A binder at this site had to pair with the exposed backbone of a β-strand while accommodating the mixed chemistry around it, where acidic and basic side chains lay among small hydrophobic ones. Polar groups buried on such a surface need new partners to replace the water they lose.

The target was large ribosomal subunit protein bL21 from Ferrimicrobium: MYAVVDVGSKQAKVFEGRTVLVERIHALAGDEVSLRPVLFVDDDRVLARSDELARVTVRGEIVDEVKGTKVIGFRYKSKANERKHFGHRQKYTRVKITSIVAE

The starting binder was a 118-residue nanobody: EVQLQASGGGLVQPGGSLRLSCAASGITVSDYRISWYRQAPGKQREVVATILSDGITYYQDSVEGRFTISRDMAKNTVYLQMNSLKPEDTAVYFCNARREGRISIIYWGQGTQVTVSS

Structure prediction before any mutation:
Amino acid sequence: MYAVVDVGSKQAKVFEGRTVLVERIHALAGDEVSLRPVLFVDDDRVLARSDELARVTVRGEIVDEVKGTKVIGFRYKSKANERKHFGHRQKYTRVKITSIVAE
Amino acid sequence: EVQLQASGGGLVQPGGSLRLSCAASGITVSDYRISWYRQAPGKQREVVATILSDGITYYQDSVEGRFTISRDMAKNTVYLQMNSLKPEDTAVYFCNARREGRISIIYWGQGTQVTVSS
């Protein structure tokens, strides 16, 4: 049994008890959140229509914040140093999947 | 601060009726997906009924036809009308609210006990 959920600019396959990285959210560790399902699969039971997915609930718990790979920014000028790099690390929120339920 | 205040539980005989209320503050109920859950002793918490922000409703198969979820916009309150109650409906009932979207914080109300006993 698994679901596919939106995690920001992409989708992720999730299972109960596993963690997933999502686009940063401002929440406290231990806060409960919901993630939007776009697919639910349990053996032969596949739910993909919006009316079916409305009865699917993916719940998670905020674990912590995770810094990703350093993102290099560019600054443009007429003779710009196009390879000039800005120190920036994309932040993500780690979420432990606590339940996946389909009515 | 968001608060959900669940009330209306009690002791009732089989075949009886109860109406649970979930009064909200800090949110507008029509902007949220509101669900009633229940948890019987030794069992996992399960969804019973849901009303979406657009008013569409869903029910667990075991309660469909007996329970009705509704909302009163003027009172900012969501109700669960429970008819033809059975002993197996005995549980603590909770309401929650979450905004539709990719990721949203879930707000939970305190539980209210429903006991169906002859």

All structures here were modelled, and every binding outcome is a prediction drawn from them, not a measurement. Numbering is sequential along each chain and follows no antibody scheme. Each round mutated the working design, meaning the best binder so far.

## Round 1

Where p.Arg102Thr/p.Ser104Met/p.Ile106Lys was made, predicted affinity fell sharply. The original CDR3 residues had paired with the backbone of target Arg36, Ser34 and Glu32, respectively, and Arg102 had formed a salt bridge with target Glu23. The variant could not be placed reliably, and no single mutation could be blamed.

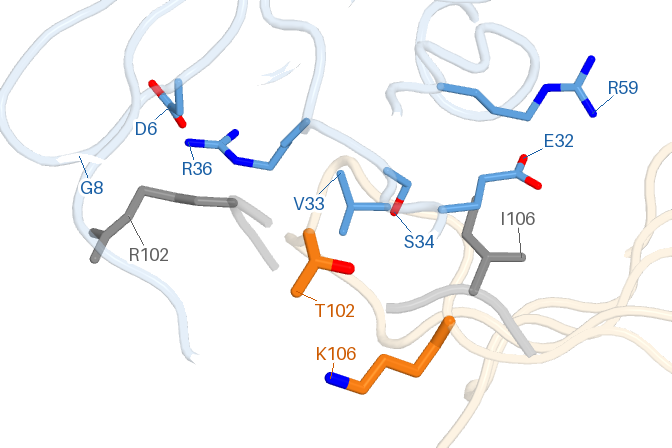
Mutations p.Arg102Thr/p.Ile106Lys laid onto the earlier pose, with old side chains gray, new ones orange and target residues, including Asp6, Glu32 and Arg59, blue. Each close-up shows one of several predicted models, with close polar atoms joined by dashes; the discussion ignores those that don't recur across predictions.

## Round 2

The p.Tyr58Phe/p.Ser104Leu/p.Ile106Val variant was predicted to bind far less tightly than the working design. Tyr58 in CDR2 had rested against target Ala54 and Arg55, while Ser104 and Ile106 had gripped the target strand. No dependable complex emerged to show which change mattered.

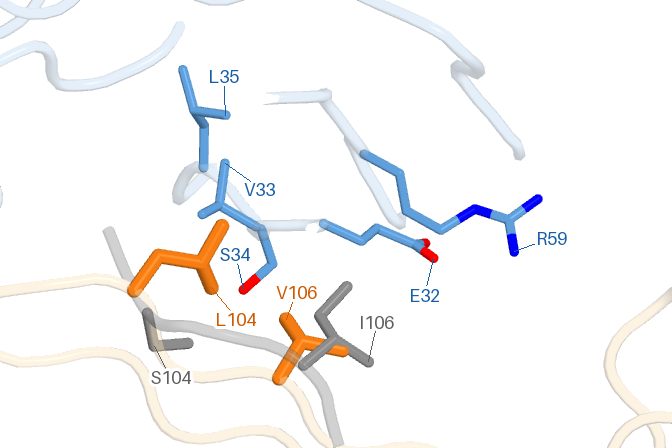
Mutations p.Ser104Leu/p.Ile106Val laid onto the earlier pose beside target Glu32 to Leu35.

## Round 3

With p.Arg98Pro/p.Ser104Gly, the binder was expected to associate much less readily. Both original CDR3 side chains had touched target Ser34, and the variant had no well-defined binding mode. Proline restricts a backbone and glycine loosens it, so this round alone could implicate either.

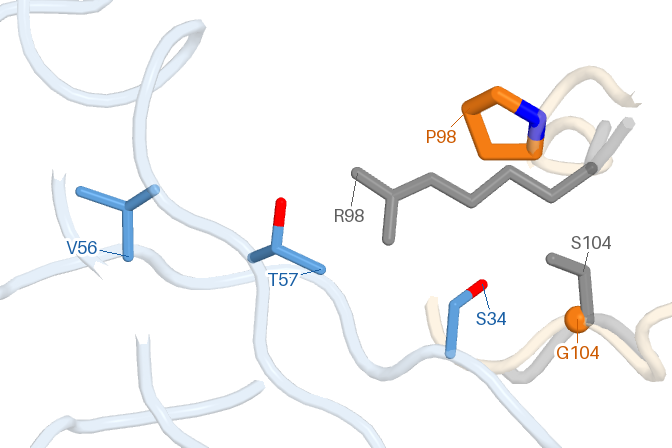
Mutations p.Arg98Pro/p.Ser104Gly near target Ser34, Val56 and Thr57.

## Round 4

I called p.Arg33Gln a heavy loser for predicted binding. Arg33 in CDR1 had donated a hydrogen bond to the backbone of target Ala54. Glutamine, shorter and uncharged, may have been unable to keep that anchor, though the complex was too uncertain to tell.

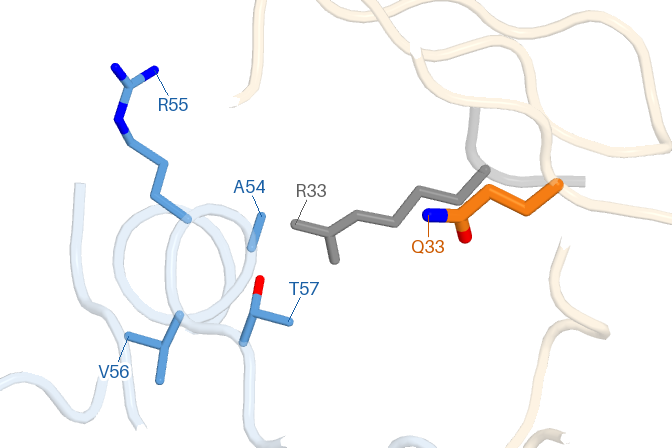
Mutation p.Arg33Gln beside target Ala54 to Thr57.

## Round 5

Where p.Ser104Glu was made, computed affinity dropped steeply. Ser104 had hydrogen-bonded to target Ser34 through backbone and side chain, whereas the variant found no reliable placement. A longer, charged side chain probably fitted poorly where the chains ran so close.

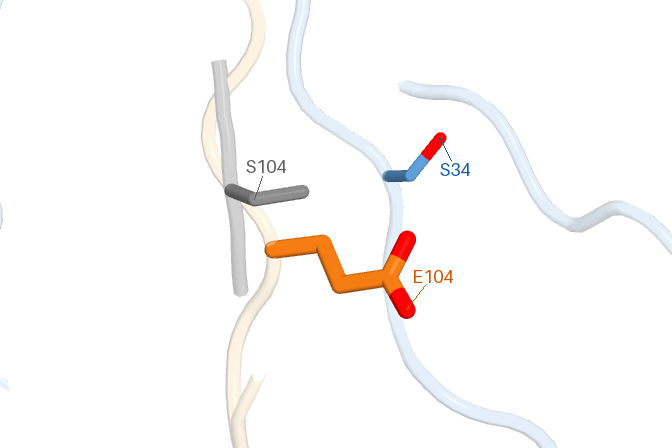
Mutation p.Ser104Glu beside target Ser34.

## Round 6

The p.Ser104His variant was predicted to bind much less tightly than the working design. The pairing with target Ser34 again gave way to an uncertain complex. Histidine and glutamate differ chemically but are both larger than serine, which suggested a size limit.

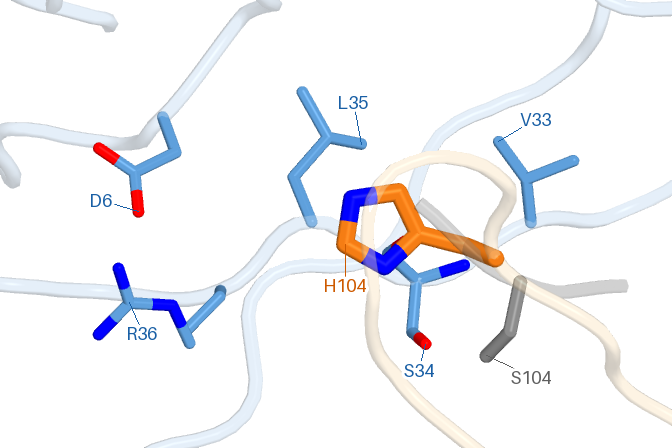
Mutation p.Ser104His laid onto the earlier pose near target Asp6 and Val33 to Arg36.

## Round 7

Carrying p.Arg98Pro alone, the binder was expected to associate far less readily. Arg98 had leaned on target Ser34, and no trustworthy arrangement was found with proline, which lacks a backbone NH and may have distorted the base of CDR3. This mutation could by itself account for round 3.

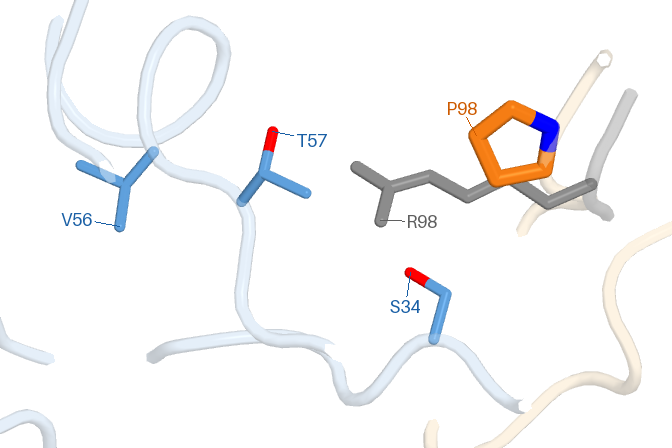
Mutation p.Arg98Pro near target Ser34, Val56 and Thr57.

## Round 8

I called p.Ile106Leu neutral for predicted binding. Leucine kept the backbone bond to target Glu32 and the packing against target Glu32, Val33, Ser34 and Arg59, as might be expected of an isomer. Binder Arg98 gained a hydrogen bond to target Ser34 without evident benefit, and the starting sequence remained the working design.

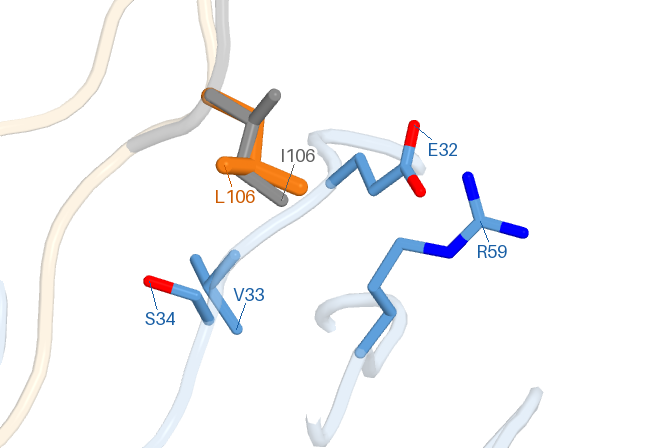
Mutation p.Ile106Leu beside target Glu32, Val33, Ser34 and Arg59.

## Round 9

Where p.Tyr58Phe/p.Ser104Gly was made, predicted affinity climbed, and both mutations were carried forward. Phe58 still lay against target Ala54 and Arg55. Gly104 gave up serine's side-chain bond to target Ser34 but kept the backbone pairing. Neither hydroxyl appeared essential, although the contacts did not explain the gain or assign it to one mutation.

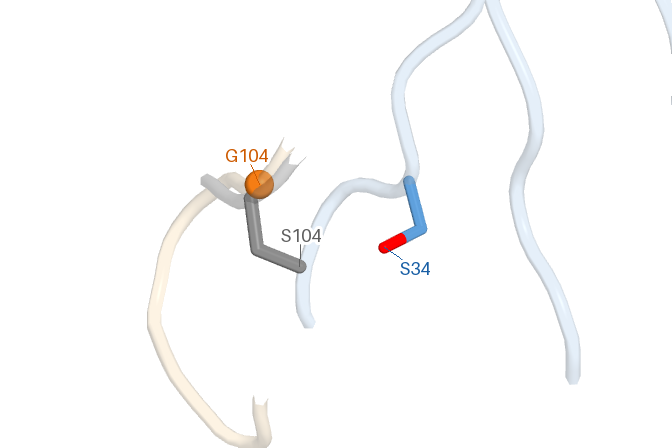
Mutation p.Ser104Gly beside target Ser34.

## Round 10

The p.Arg98Phe variant was predicted to bind far more tightly and became the working design. Arginine had packed against target Ser34, and the ring reached target Thr57 as well. Binder Arg33 gained a hydrogen bond to target Thr57 and a salt bridge to target Glu103, which also accepted a hydrogen bond from binder Thr50. A flat ring covering small, uncharged residues may have seated the binder so that this polar network could form.

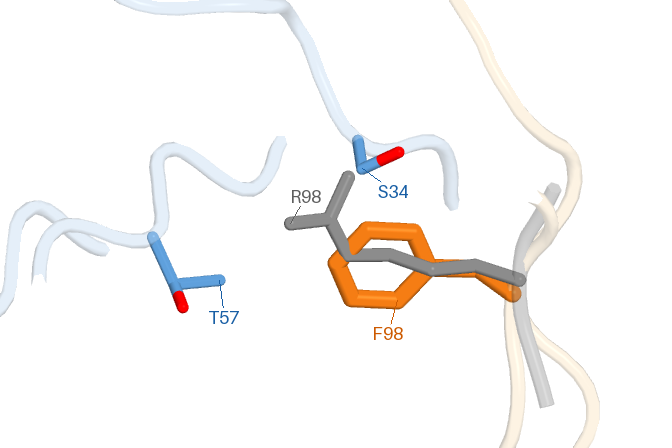
Mutation p.Arg98Phe beside target Ser34 and Thr57.

## Round 11

With p.Gly101Glu, the binder was expected to associate about as readily as the working design, which stayed unchanged. Either residue only grazed target Arg36, so the new carboxylate made no salt bridge. Binder Ile103 lost its packing against target Leu35 at no apparent cost.

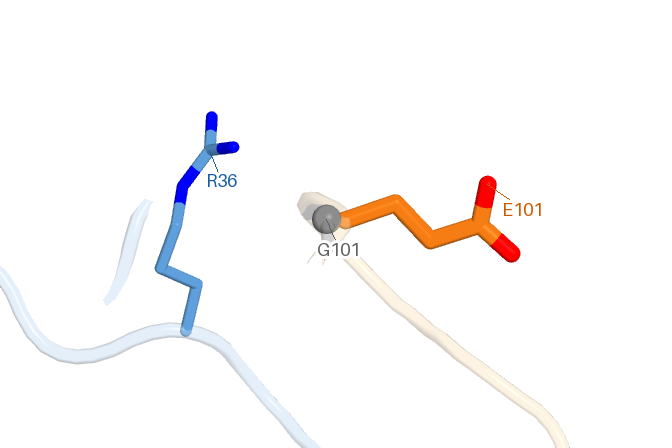
Mutation p.Gly101Glu near target Arg36.

## Round 12

I counted p.Arg33Val as a severe loss for predicted binding. Arg33 had linked the backbone of target Ala54 with target Thr57 and Glu103, and the variant yielded no credible complex. Valine's short, nonpolar side chain can make none of those bonds. As with glutamine, reach and charge were probably what was missing.

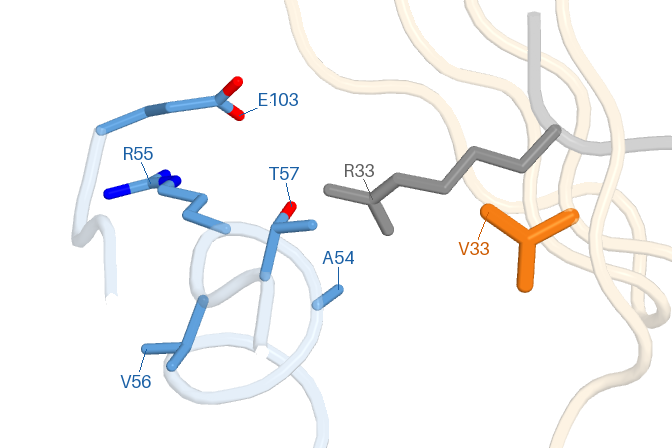
Mutation p.Arg33Val near target Ala54, Thr57 and Glu103.

## Round 13

Where p.Phe58Tyr/p.Arg102Lys was made, modelled affinity fell. Tyr58 packed against target Ala54 but no longer Arg55, while Lys102 kept arginine's contacts and added a hydrogen bond to the backbone of target Gly8. Binder Asp61 gained a salt bridge to target Arg55, but the bonds that binder Arg33 and Thr50 had acquired in round 10 disappeared. That loss may have outweighed the additions, whichever mutation caused it.

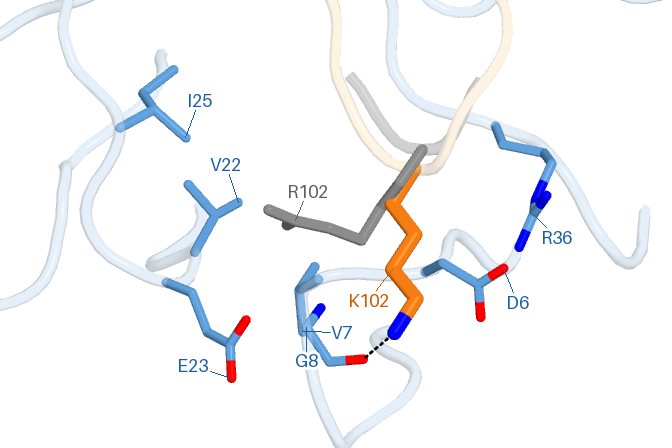
Mutation p.Arg102Lys among target Asp6, Gly8, Glu23 and Arg36.

## Round 14

The p.Leu52Lys/p.Gly104Ser/p.Ile105Val variant was predicted to bind less tightly than the working design. Lys52 in CDR2 packed against target Ala54, which leucine had only brushed, and position 105 stayed in marginal contact. Ser104 kept the strand pairing, but its side chain bonded to target Ser34 in place of a further bond from glycine's backbone. This fitted a preference for glycine without isolating it.

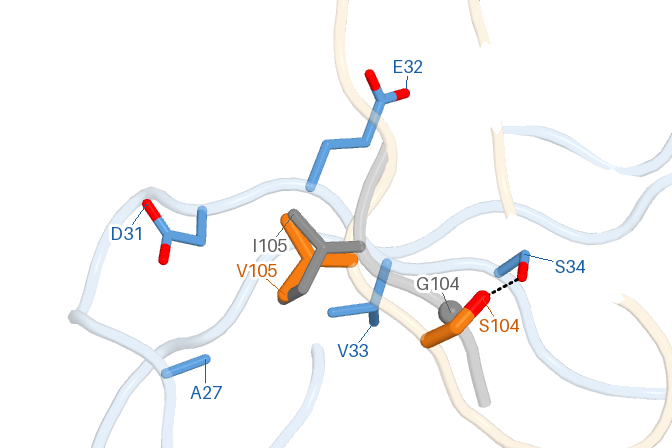
Mutations p.Gly104Ser/p.Ile105Val near target Ala27 and Asp31 to Ser34.

## Round 15

With p.Gly104Arg, the binder was expected to associate much less readily. Glycine had held target Ser34 entirely through its backbone, and the arginine variant could not be positioned with confidence. Every residue larger than serine tried here had now accompanied a large loss, pointing to crowding.

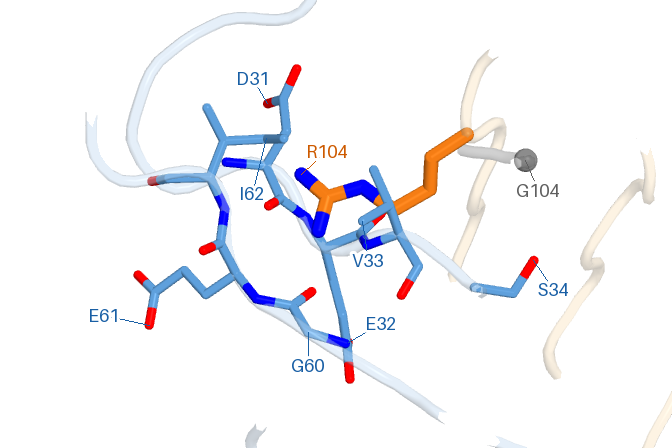
Mutation p.Gly104Arg laid onto the earlier pose near target Asp31 to Ser34 and Gly60 to Ile62.

## Round 16

I called p.Phe98Leu/p.Ile106Met a heavy loser for computed binding. Met106 reproduced isoleucine's contacts, whereas Leu98 kept target Ser34 but lost Thr57. Binder Arg33 and Thr50 released target Glu103, and binder Ile103 left target Leu35, although framework Trp108 gained packing against target Glu32. Removal of the ring seemed the likelier cause, but the mutations were not separated.

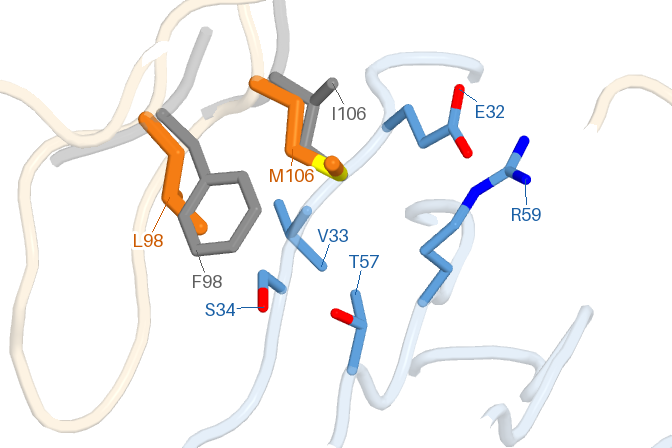
Mutations p.Phe98Leu/p.Ile106Met beside target Glu32, Ser34, Thr57 and Arg59.

## Round 17

Where p.Thr50Lys/p.Arg102Tyr was made, predicted affinity was roughly preserved, and the working design stood. Lys50 replaced threonine's hydrogen bond to target Glu103 with a salt bridge and reached the backbone of target Ala54. Binder Arg33 lost its bonds, so one cation appeared to stand in for another. Tyr102 kept arginine's contacts, added packing against target Val7 and Glu23, and hydrogen-bonded to the latter's backbone.

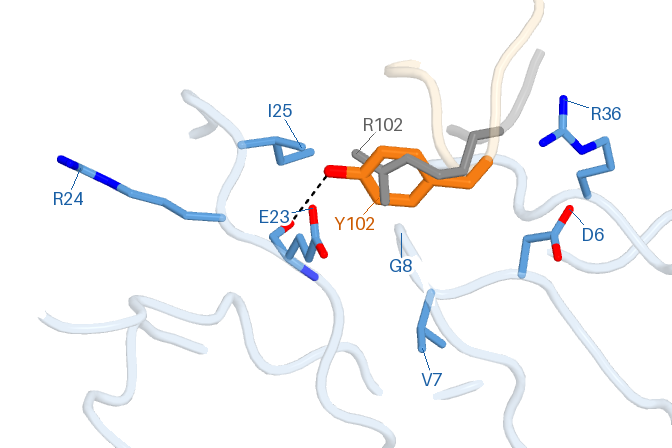
Mutation p.Arg102Tyr among target Asp6, Val7, Gly8, Glu23 and Arg36.

## Round 18

The p.Ser53Ala/p.Ile56Thr/p.Arg99Lys variant was predicted to bind more tightly and became the working design. Positions 53 and 56 had no persistent target contact before or after, and position 99 only skimmed target Ser34. Elsewhere, binder Phe58 gained packing against target Glu103, as did binder Trp108 against target Arg59. The benefit was presumably indirect and could not be traced to one mutation.

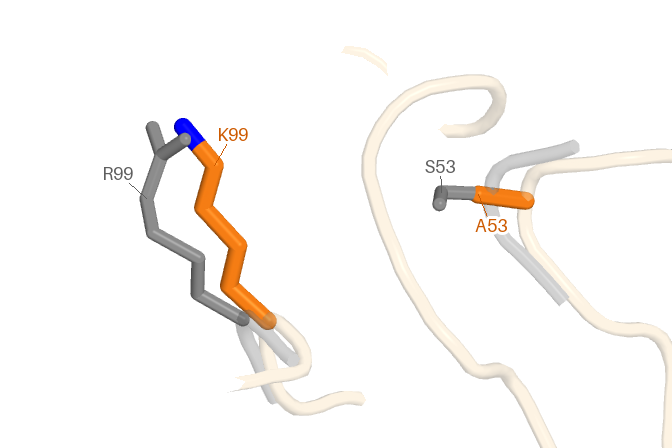
Mutations p.Ser53Ala/p.Arg99Lys, with no target residue close enough to be drawn.

## Round 19

With p.Phe58Leu/p.Gly101Ala, the binder was expected to associate less readily than the working design. Phe58 had covered target Ala54, Arg55 and Glu103, but leucine retained only Arg55. Position 101 still just grazed target Arg36. Binder Ile103 and Trp108 lost their packing against target Leu35 and Arg59, respectively. The smaller surface at position 58 was a plausible cause, though alanine might also have altered the loop.

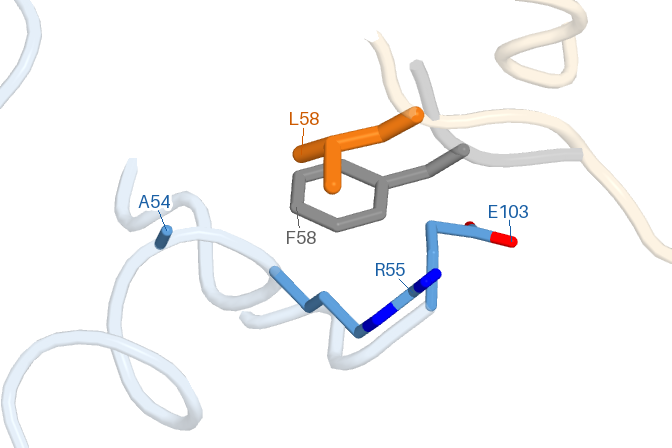
Mutation p.Phe58Leu beside target Ala54, Arg55 and Glu103.

## What the predictions favored

The best design came from round 18 and carried p.Ser53Ala/p.Ile56Thr/p.Tyr58Phe/p.Arg98Phe/p.Arg99Lys/p.Ser104Gly. Its interface was modelled with confidence, and its predicted binding was far better than at the start.

Final sequence: EVQLQASGGGLVQPGGSLRLSCAASGITVSDYRISWYRQAPGKQREVVATILADGTTFYQDSVEGRFTISRDMAKNTVYLQMNSLKPEDTAVYFCNAFKEGRIGIIYWGQGTQVTVSS

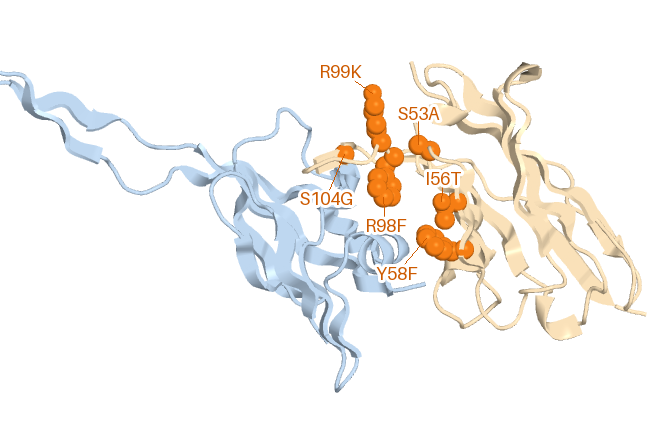
The final complex, with the target pale blue, the binder pale orange and side chains that differ from the start as orange spheres.

The predictions favored a CDR3 whose backbone at positions 102, 104 and 106 paired with target Arg36, Ser34 and Glu32. Position 104 needed to be small, with glycine in the best design and serine workable. Position 106 accepted isoleucine or leucine, while 102 kept its backbone bond as arginine, lysine or tyrosine. Binder Ile103 covered hydrophobic target Val22, Ile25, Val33 and Leu35, and binder Trp108 engaged target Glu32 and Arg59, though neither was varied.

The clearest single gain came from phenylalanine at binder position 98, over target Ser34 and Thr57. Nearby, the models favored a long cation reaching the backbone of target Ala54 and the charge of target Glu103, supplied by binder Arg33 or, in one variant, Lys50. Phenylalanine also appeared preferable at position 58, although that evidence came only from combined mutations.

The predictions argued against bulk at binder position 104, proline at 98 and shorter, neutral replacements for Arg33. They also gave no reward for new contacts that came at the expense of the polar network around target Glu103.